Biochemist: The target is a bacterial HicA family addiction module toxin: MPSNLSSKDVAWILEQIGIVLKRRGKEDVYVGEYAGNQKIVIVPRNKKNIPQGTLNSIWRQAGISSKTADEIWRKR

The starting nanobody, numbered sequentially along its chain, is: AVQLQASGGGFVQPGGSLRLSCAASGFTFDDYFMGWFRQAPGKEREFVSAILDDGDFTYYADSVKGRFTISRDNSKNTVYLQMNSLRAEDTATYYCARTFFSLDEDGNKVPKPDVWGQGTQVTVSS

Predicted structure:
Amino acid sequence: MPSNLSSKDVAWILEQIGIVLKRRGKEDVYVGEYAGNQKIVIVPRNKKNIPQGTLNSIWRQAGISSKTADEIWRKR
Amino acid sequence: AVQLQASGGGFVQPGGSLRLSCAASGFTFDDYFMGWFRQAPGKEREFVSAILDDGDFTYYADSVKGRFTISRDNSKNTVYLQMNSLRAEDTATYYCARTFFSLDEDGNKVPKPDVWGQGTQVTVSS
């Protein structure tokens, strides 16, 4: 499972699956189509270490498992 | 003044359909996400659906997925909710809202409405 991920690390993972920044704000909004479904993913800004609960929510919003996120992260 | 006016509610039998409309004024409609919420008697107001500013992305509560379709027409400053296959549990006052999304303390995505319309009643009963 990926851990100790920053907001930038999460953004990079999302971009690898076609989910890209749409709007900056208090939290950033990422959007894209993944596995045939529209995804809207909310990512906290400027975090050096996103809490695991928030990471799990991000993967769920993106429609990927923590395992899939880890597989993408290992390819960097 | 920012205004949202919802309409199109009514009485319908289970399995029926209704289309709600919400006319917006007093702000740059194209710059904002819009949503629908509903409140049944004795219950808290709950999220139904949202649509992003250009209409290219939508989001639905699990309870309405596949039955309800949100859309918008930015030339008319209007957001719509097409409700199909209606069930008794869909009975509620439906509200349109100007909204954004945030994360709660547990990291879950939550809608954050900042402007509410007046509600329109939807009653589904045999």
């Amino acid at each position: 499972m990926p851990s100790n991920l920053s907001s930038k690390d999460v953004a990079w993972i999302l971009e690898q699956i076609g989910i890209v920044l749409k709007r900056r704000g208090k939290e950033d909004v990422y959007v894209g189509e993944y596995a045939g479904n529209q995804k809207i993913v909310i990512v906290p800004r400027n975090k050096k270490n996103i809490p695991q609960g928030t990471l799990n929510s991000i993967w769920r919003q993106a429609g990927i498992s923590s395992k899939t996120a880890d597989e993408i992260w290992r390819k960097r | 003044a920012v205004q949202l006016q919802a309409s199109g509610g009514g009485f319908v039998q289970p399995g029926g359909s209704l289309r709600l409309s919400c006319a917006a004024s007093g702000f740059t409609f194209d710059d904002y996400f819009m949503g629908w919420f509903r409140q049944a008697p004795g219950k808290e107001r709950e999220f139904v659906s949202a649509i992003l500013d250009d209409g290219d992305f939508t989001y639905y509560a699990d309870s309405v997925k596949g039955r309800f379709t949100i859309s918008r027409d930015n030339s008319k400053n209007t957001v719509y909710l097409q409700m199909n296959s209606l069930r008794a549990e869909d009975t509620a006052t439906y509200y349109c809202a100007r909204t954004f999304f945030s994360l709660d303390e547990d990291g879950n995505k939550v809608p954050k409405p900042d402007v509410w319309g007046q509600g329109t009643q939807v009653t589904v009963s045999s």

Structural biologist: All structures and binding effects here are predicted; none is measured.

Biochemist: The binder's F57, in CDR2, rests against target V31, G32, Q38 and I40. True or false: F57Y would boost predicted affinity.

Structural biologist: False; predicted affinity stays about level. Tyrosine covers the same residues, suggesting that either ring suits this patch, although binder T58 loses its side-chain hydrogen bond to target Q38. The start remains the running best.

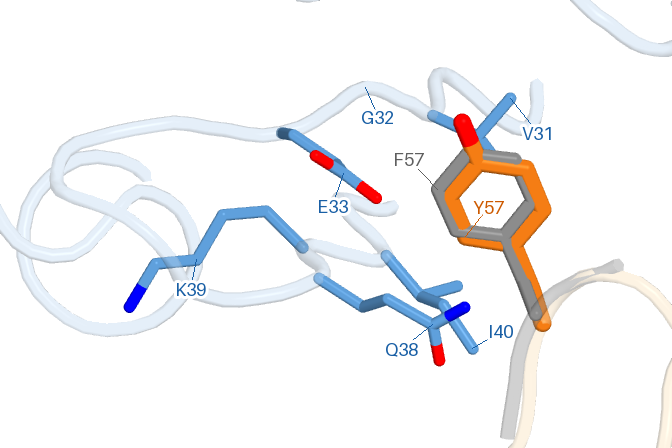
F57Y near target V31, G32, Q38 and I40, with the old side chain gray, the new one orange and target residues blue. Dashes in these pictures mark polar contacts in a single prediction; the text follows the consensus of the predictions, so the two can differ.

Biochemist: L52, also in CDR2, touches target K22 and I40. Does L52Y help or hurt?

Structural biologist: It hurts predicted binding badly. The design has no reliable placement on the target, so its contacts are unknown. Tyrosine may be too bulky here.

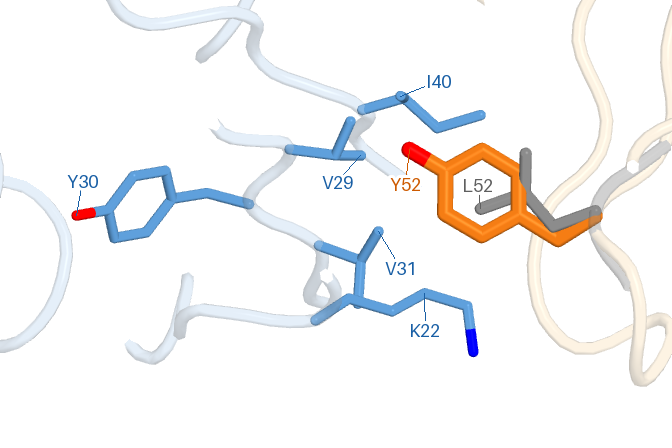
L52Y laid onto the earlier design's pose, near target K22, V29, V31 and I40.

Biochemist: T58 in CDR2 hydrogen-bonds to target Q38 through both backbone and side chain. Does T58Q improve complementarity at the interface?

Structural biologist: No, modelled binding worsens sharply, and the pose is uncertain. A lost side-chain bond seems insufficient to explain that, since the F57Y design does without it.

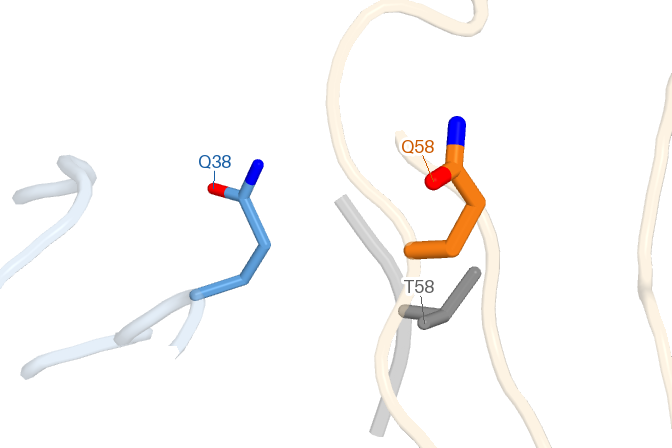
T58Q beside target Q38.

Biochemist: If T58L, at that same contact with target Q38, were the only difference from the running best, would binding remain the same?

Structural biologist: No, it is predicted to decrease greatly. Again no dependable pose emerges, leaving the cause unclear.

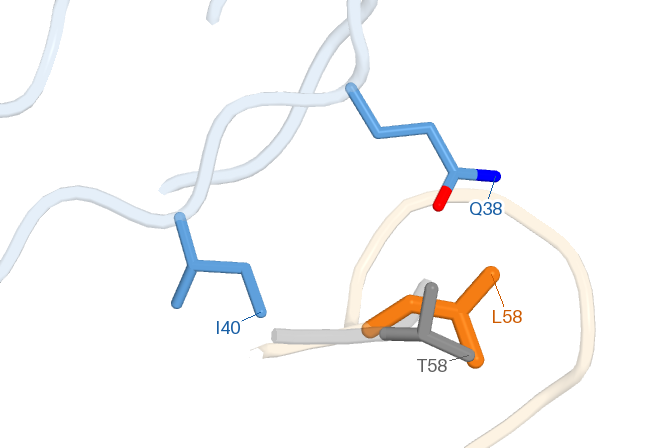
T58L laid onto the earlier design's pose, near target Q38 and I40.

Biochemist: F33 in CDR1 lies against target R23 and V29. True or false: F33D would boost predicted affinity.

Structural biologist: True, computed affinity rises greatly. Aspartate forms a salt bridge with target R23, while binder D31 loses its backbone hydrogen bond to that arginine. Pairing the charge probably outweighs both that bond and the ring's packing. This becomes the running best.

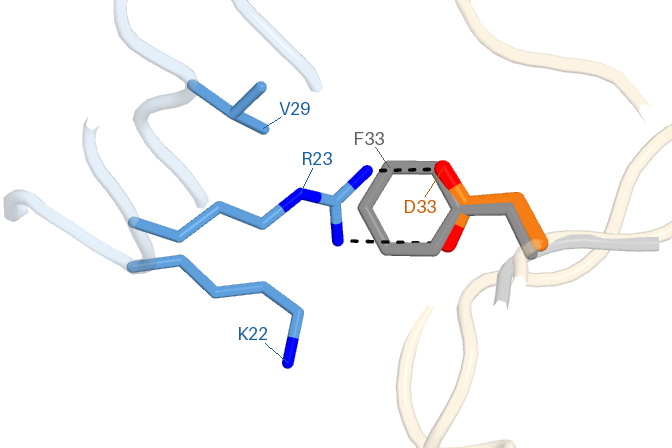
F33D with target K22, R23 and V29.

Biochemist: K109 in CDR3 hydrogen-bonds to the backbone of target I40 and touches target I42 and Q61. Does K109S help or hurt?

Structural biologist: It hurts severely in the prediction. Serine still touches I42 and Q61 but loses the bond, probably because it is too short. Several CDR2 contacts also rearrange.

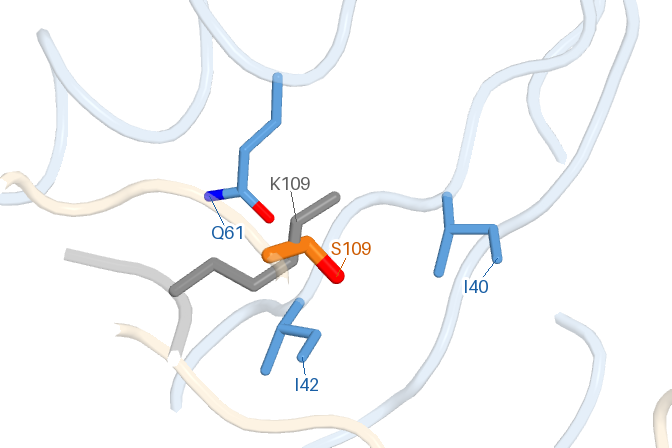
K109S with target I40, I42 and Q61.

Biochemist: D30 in CDR1 has no stable target contact, and N108 in CDR3 hydrogen-bonds to target R60. Do D30S and N108E together improve complementarity?

Structural biologist: Yes, predicted binding improves. Serine likewise makes no stable contact, while glutamate forms a salt bridge with R60 on a target helix. That charge pair is a plausible reason, but neither replacement is assessed alone. Both join F33D in the running best.

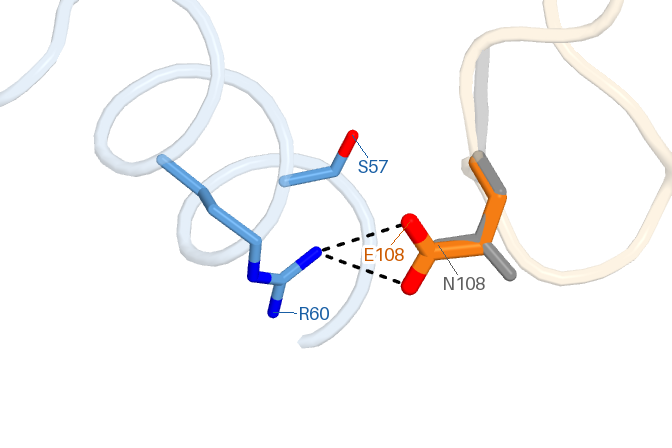
N108E with target S57 and R60.

Biochemist: Binder K109 bonds to target I40's backbone, while P111 in CDR3 makes no lasting contact. If K109M and P111A were the only differences from the running best, would binding remain the same?

Structural biologist: No, it is expected to decrease. Methionine lies against target I40, I42 and Q61, and binder F101 gains contact with I40, but the hydrogen bond disappears. Packing may not compensate for lysine's amino group, though losing proline could also loosen the loop.

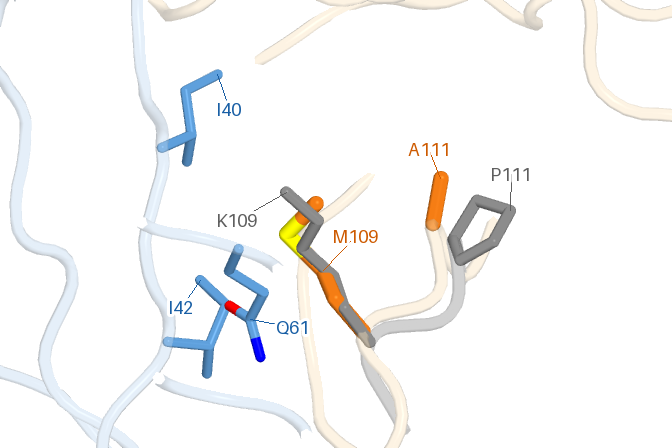
K109M and P111A with target I40, I42 and Q61.

Biochemist: The running best thus keeps K109 and its bond to target I40. True or false: K109S would boost predicted affinity now that D30S and N108E are present.

Structural biologist: False; predicted affinity falls steeply, this time without a trustworthy pose. Both serine designs suggest that this position needs a long hydrogen-bond donor.

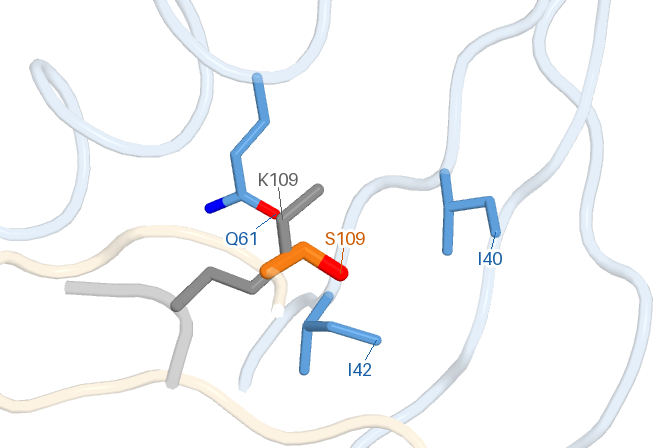
K109S near target I40, I42 and Q61.

Biochemist: F100 in CDR3 has no consistent contact with the target. Does F100R help or hurt?

Structural biologist: It helps modelled binding and joins the running best. Arginine makes no consistent contact either, but neighbouring binder F101 now reaches target I40. The effect may be indirect; the contacts don't fully explain it.

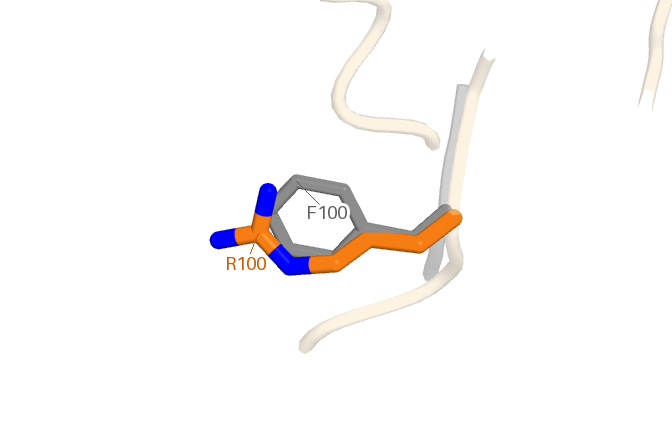
F100R, with no target residue close enough to be drawn.

Biochemist: In CDR2, L52 touches target K22 and I40, and D56's backbone hydrogen-bonds to target Q38. Do L52I and D56L improve complementarity?

Structural biologist: No, computed binding worsens. Both positions keep their contacts, but binder F101 loses target I40. Altered branching or the loss of negative charge near target K22 might contribute, and the two cannot be separated.

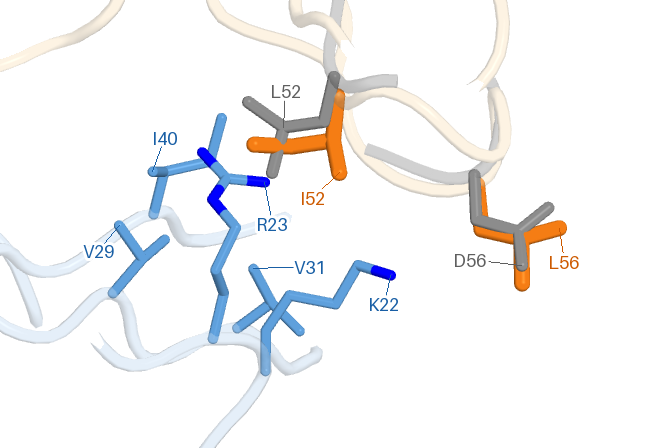
L52I and D56L with target K22, R23, V29, V31 and I40.

Biochemist: F101 in CDR3 sits against target I40 and I42. If F101Y were the only difference from the running best, would binding remain the same?

Structural biologist: No, it is predicted to drop sharply. Tyrosine keeps I42 but loses I40. Its hydroxyl is probably poorly accommodated beside these hydrophobic side chains.

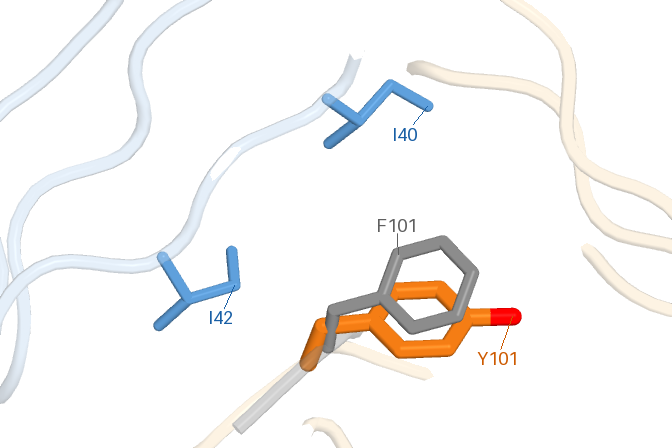
F101Y with target I40 and I42.

Biochemist: Back to binder T58 and its hydrogen bonds to target Q38. True or false: T58M would boost predicted affinity.

Structural biologist: False; predicted affinity stays roughly level, and the running best keeps threonine. Methionine retains only the backbone bond, so the side-chain bond looks dispensable. The contacts don't explain why glutamine and leucine fare so much worse, though those replacements sit in the starting design.

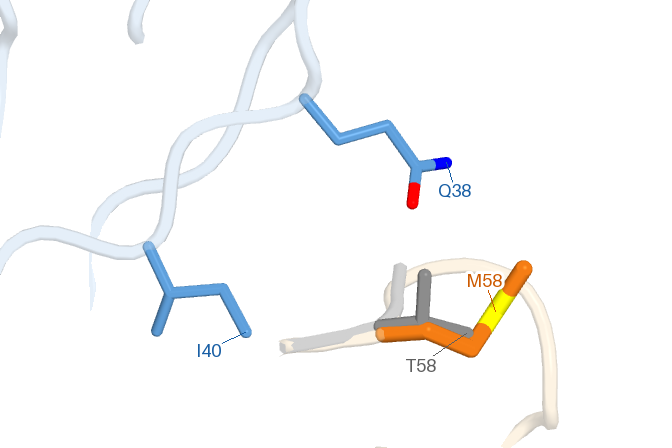
T58M with target Q38 and I40.

Biochemist: G107 in CDR3 makes a backbone hydrogen bond to target S57. Does G107T help or hurt?

Structural biologist: It hurts predicted binding greatly. The bond vanishes and the binder shifts, rearranging CDR2 contacts and bringing its R100 near the similarly charged target R23. The loop may need glycine's small size or backbone freedom.

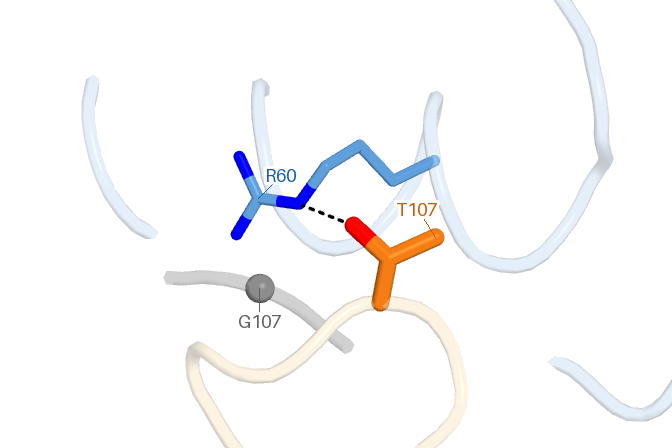
G107T near target R60, with the old binder laid onto the new pose.

Biochemist: Binder F57 covers target V31, G32, Q38 and I40, while S102 in CDR3 hydrogen-bonds to target E27. Do F57H and S102W improve complementarity?

Structural biologist: No, modelled binding is far worse. Histidine keeps only V31 and I40, tryptophan trades the E27 bond for contact with target K26, and binder F101 loses target I40. Reduced hydrophobic coverage, the missing bond or both could be responsible.

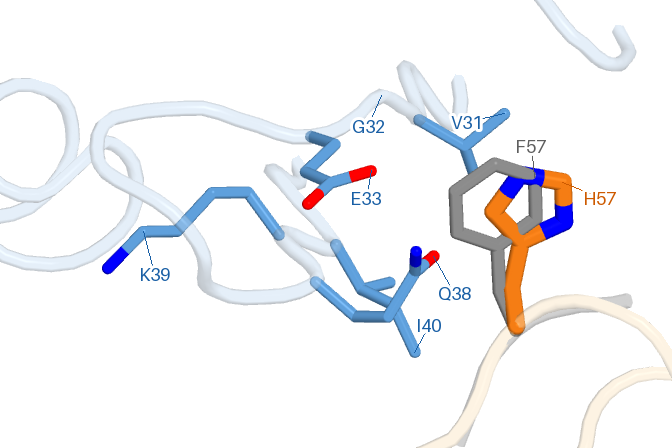
F57H with target V31, G32, Q38 and I40.

Biochemist: Binder D56 and G107 bond through their backbones to target Q38 and S57, respectively. If D56N and G107I were the only differences from the running best, would binding remain the same?

Structural biologist: No, it is expected to decrease greatly. Both bonds persist and isoleucine adds contact with target T54, so the contacts don't explain the drop. Strain from replacing glycine would fit the G107T result, but removing aspartate's charge may matter too.

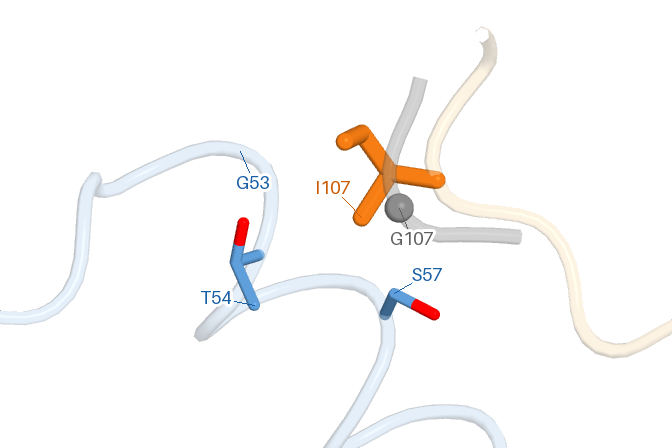
G107I with target G53, T54 and S57.

Biochemist: Which design is best overall?

Structural biologist: The one carrying D30S, F33D, F100R and N108E. Its interface is confidently modelled, and its predicted binding is far better than the start's: AVQLQASGGGFVQPGGSLRLSCAASGFTFSDYDMGWFRQAPGKEREFVSAILDDGDFTYYADSVKGRFTISRDNSKNTVYLQMNSLRAEDTATYYCARTRFSLDEDGEKVPKPDVWGQGTQVTVSS

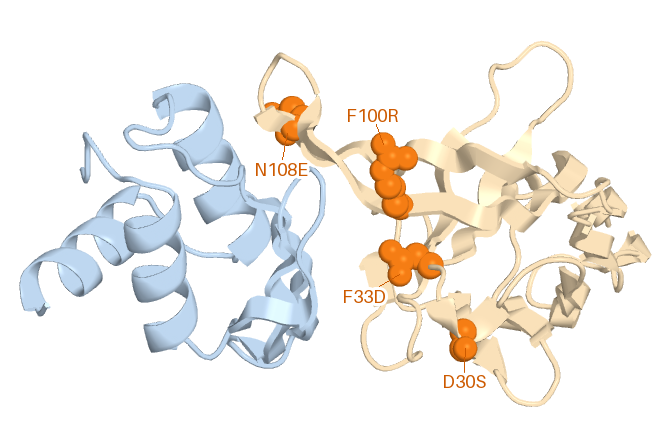
The whole final complex, with the target pale blue, the binder pale orange and side chains that differ from the start as orange spheres.

Biochemist: What does this target want from a binder?

Structural biologist: The predictions favor acidic side chains facing its basic ones. The clearest case is binder D33 against target R23. Binder D53 pairs with target K22 and R23, binder D54 with K22, and binder E108 with target R60.

They also favor hydrophobic cover over the target's strands around V31, I40 and I42, supplied by binder L52, F57, F101 and L103. Tyrosine is tolerated at binder position 57 but best avoided at 52 and 101.

Hydrogen bonds complete the favored interface: binder K109 reaches target I40's backbone, binder S102 meets target E27, and the backbones of binder D56 and T58 meet target Q38. The predictions favor keeping lysine at binder position 109 and glycine at 107, facing target S57. They argue against serine at 109, branched side chains at 107, and glutamine or leucine at 58.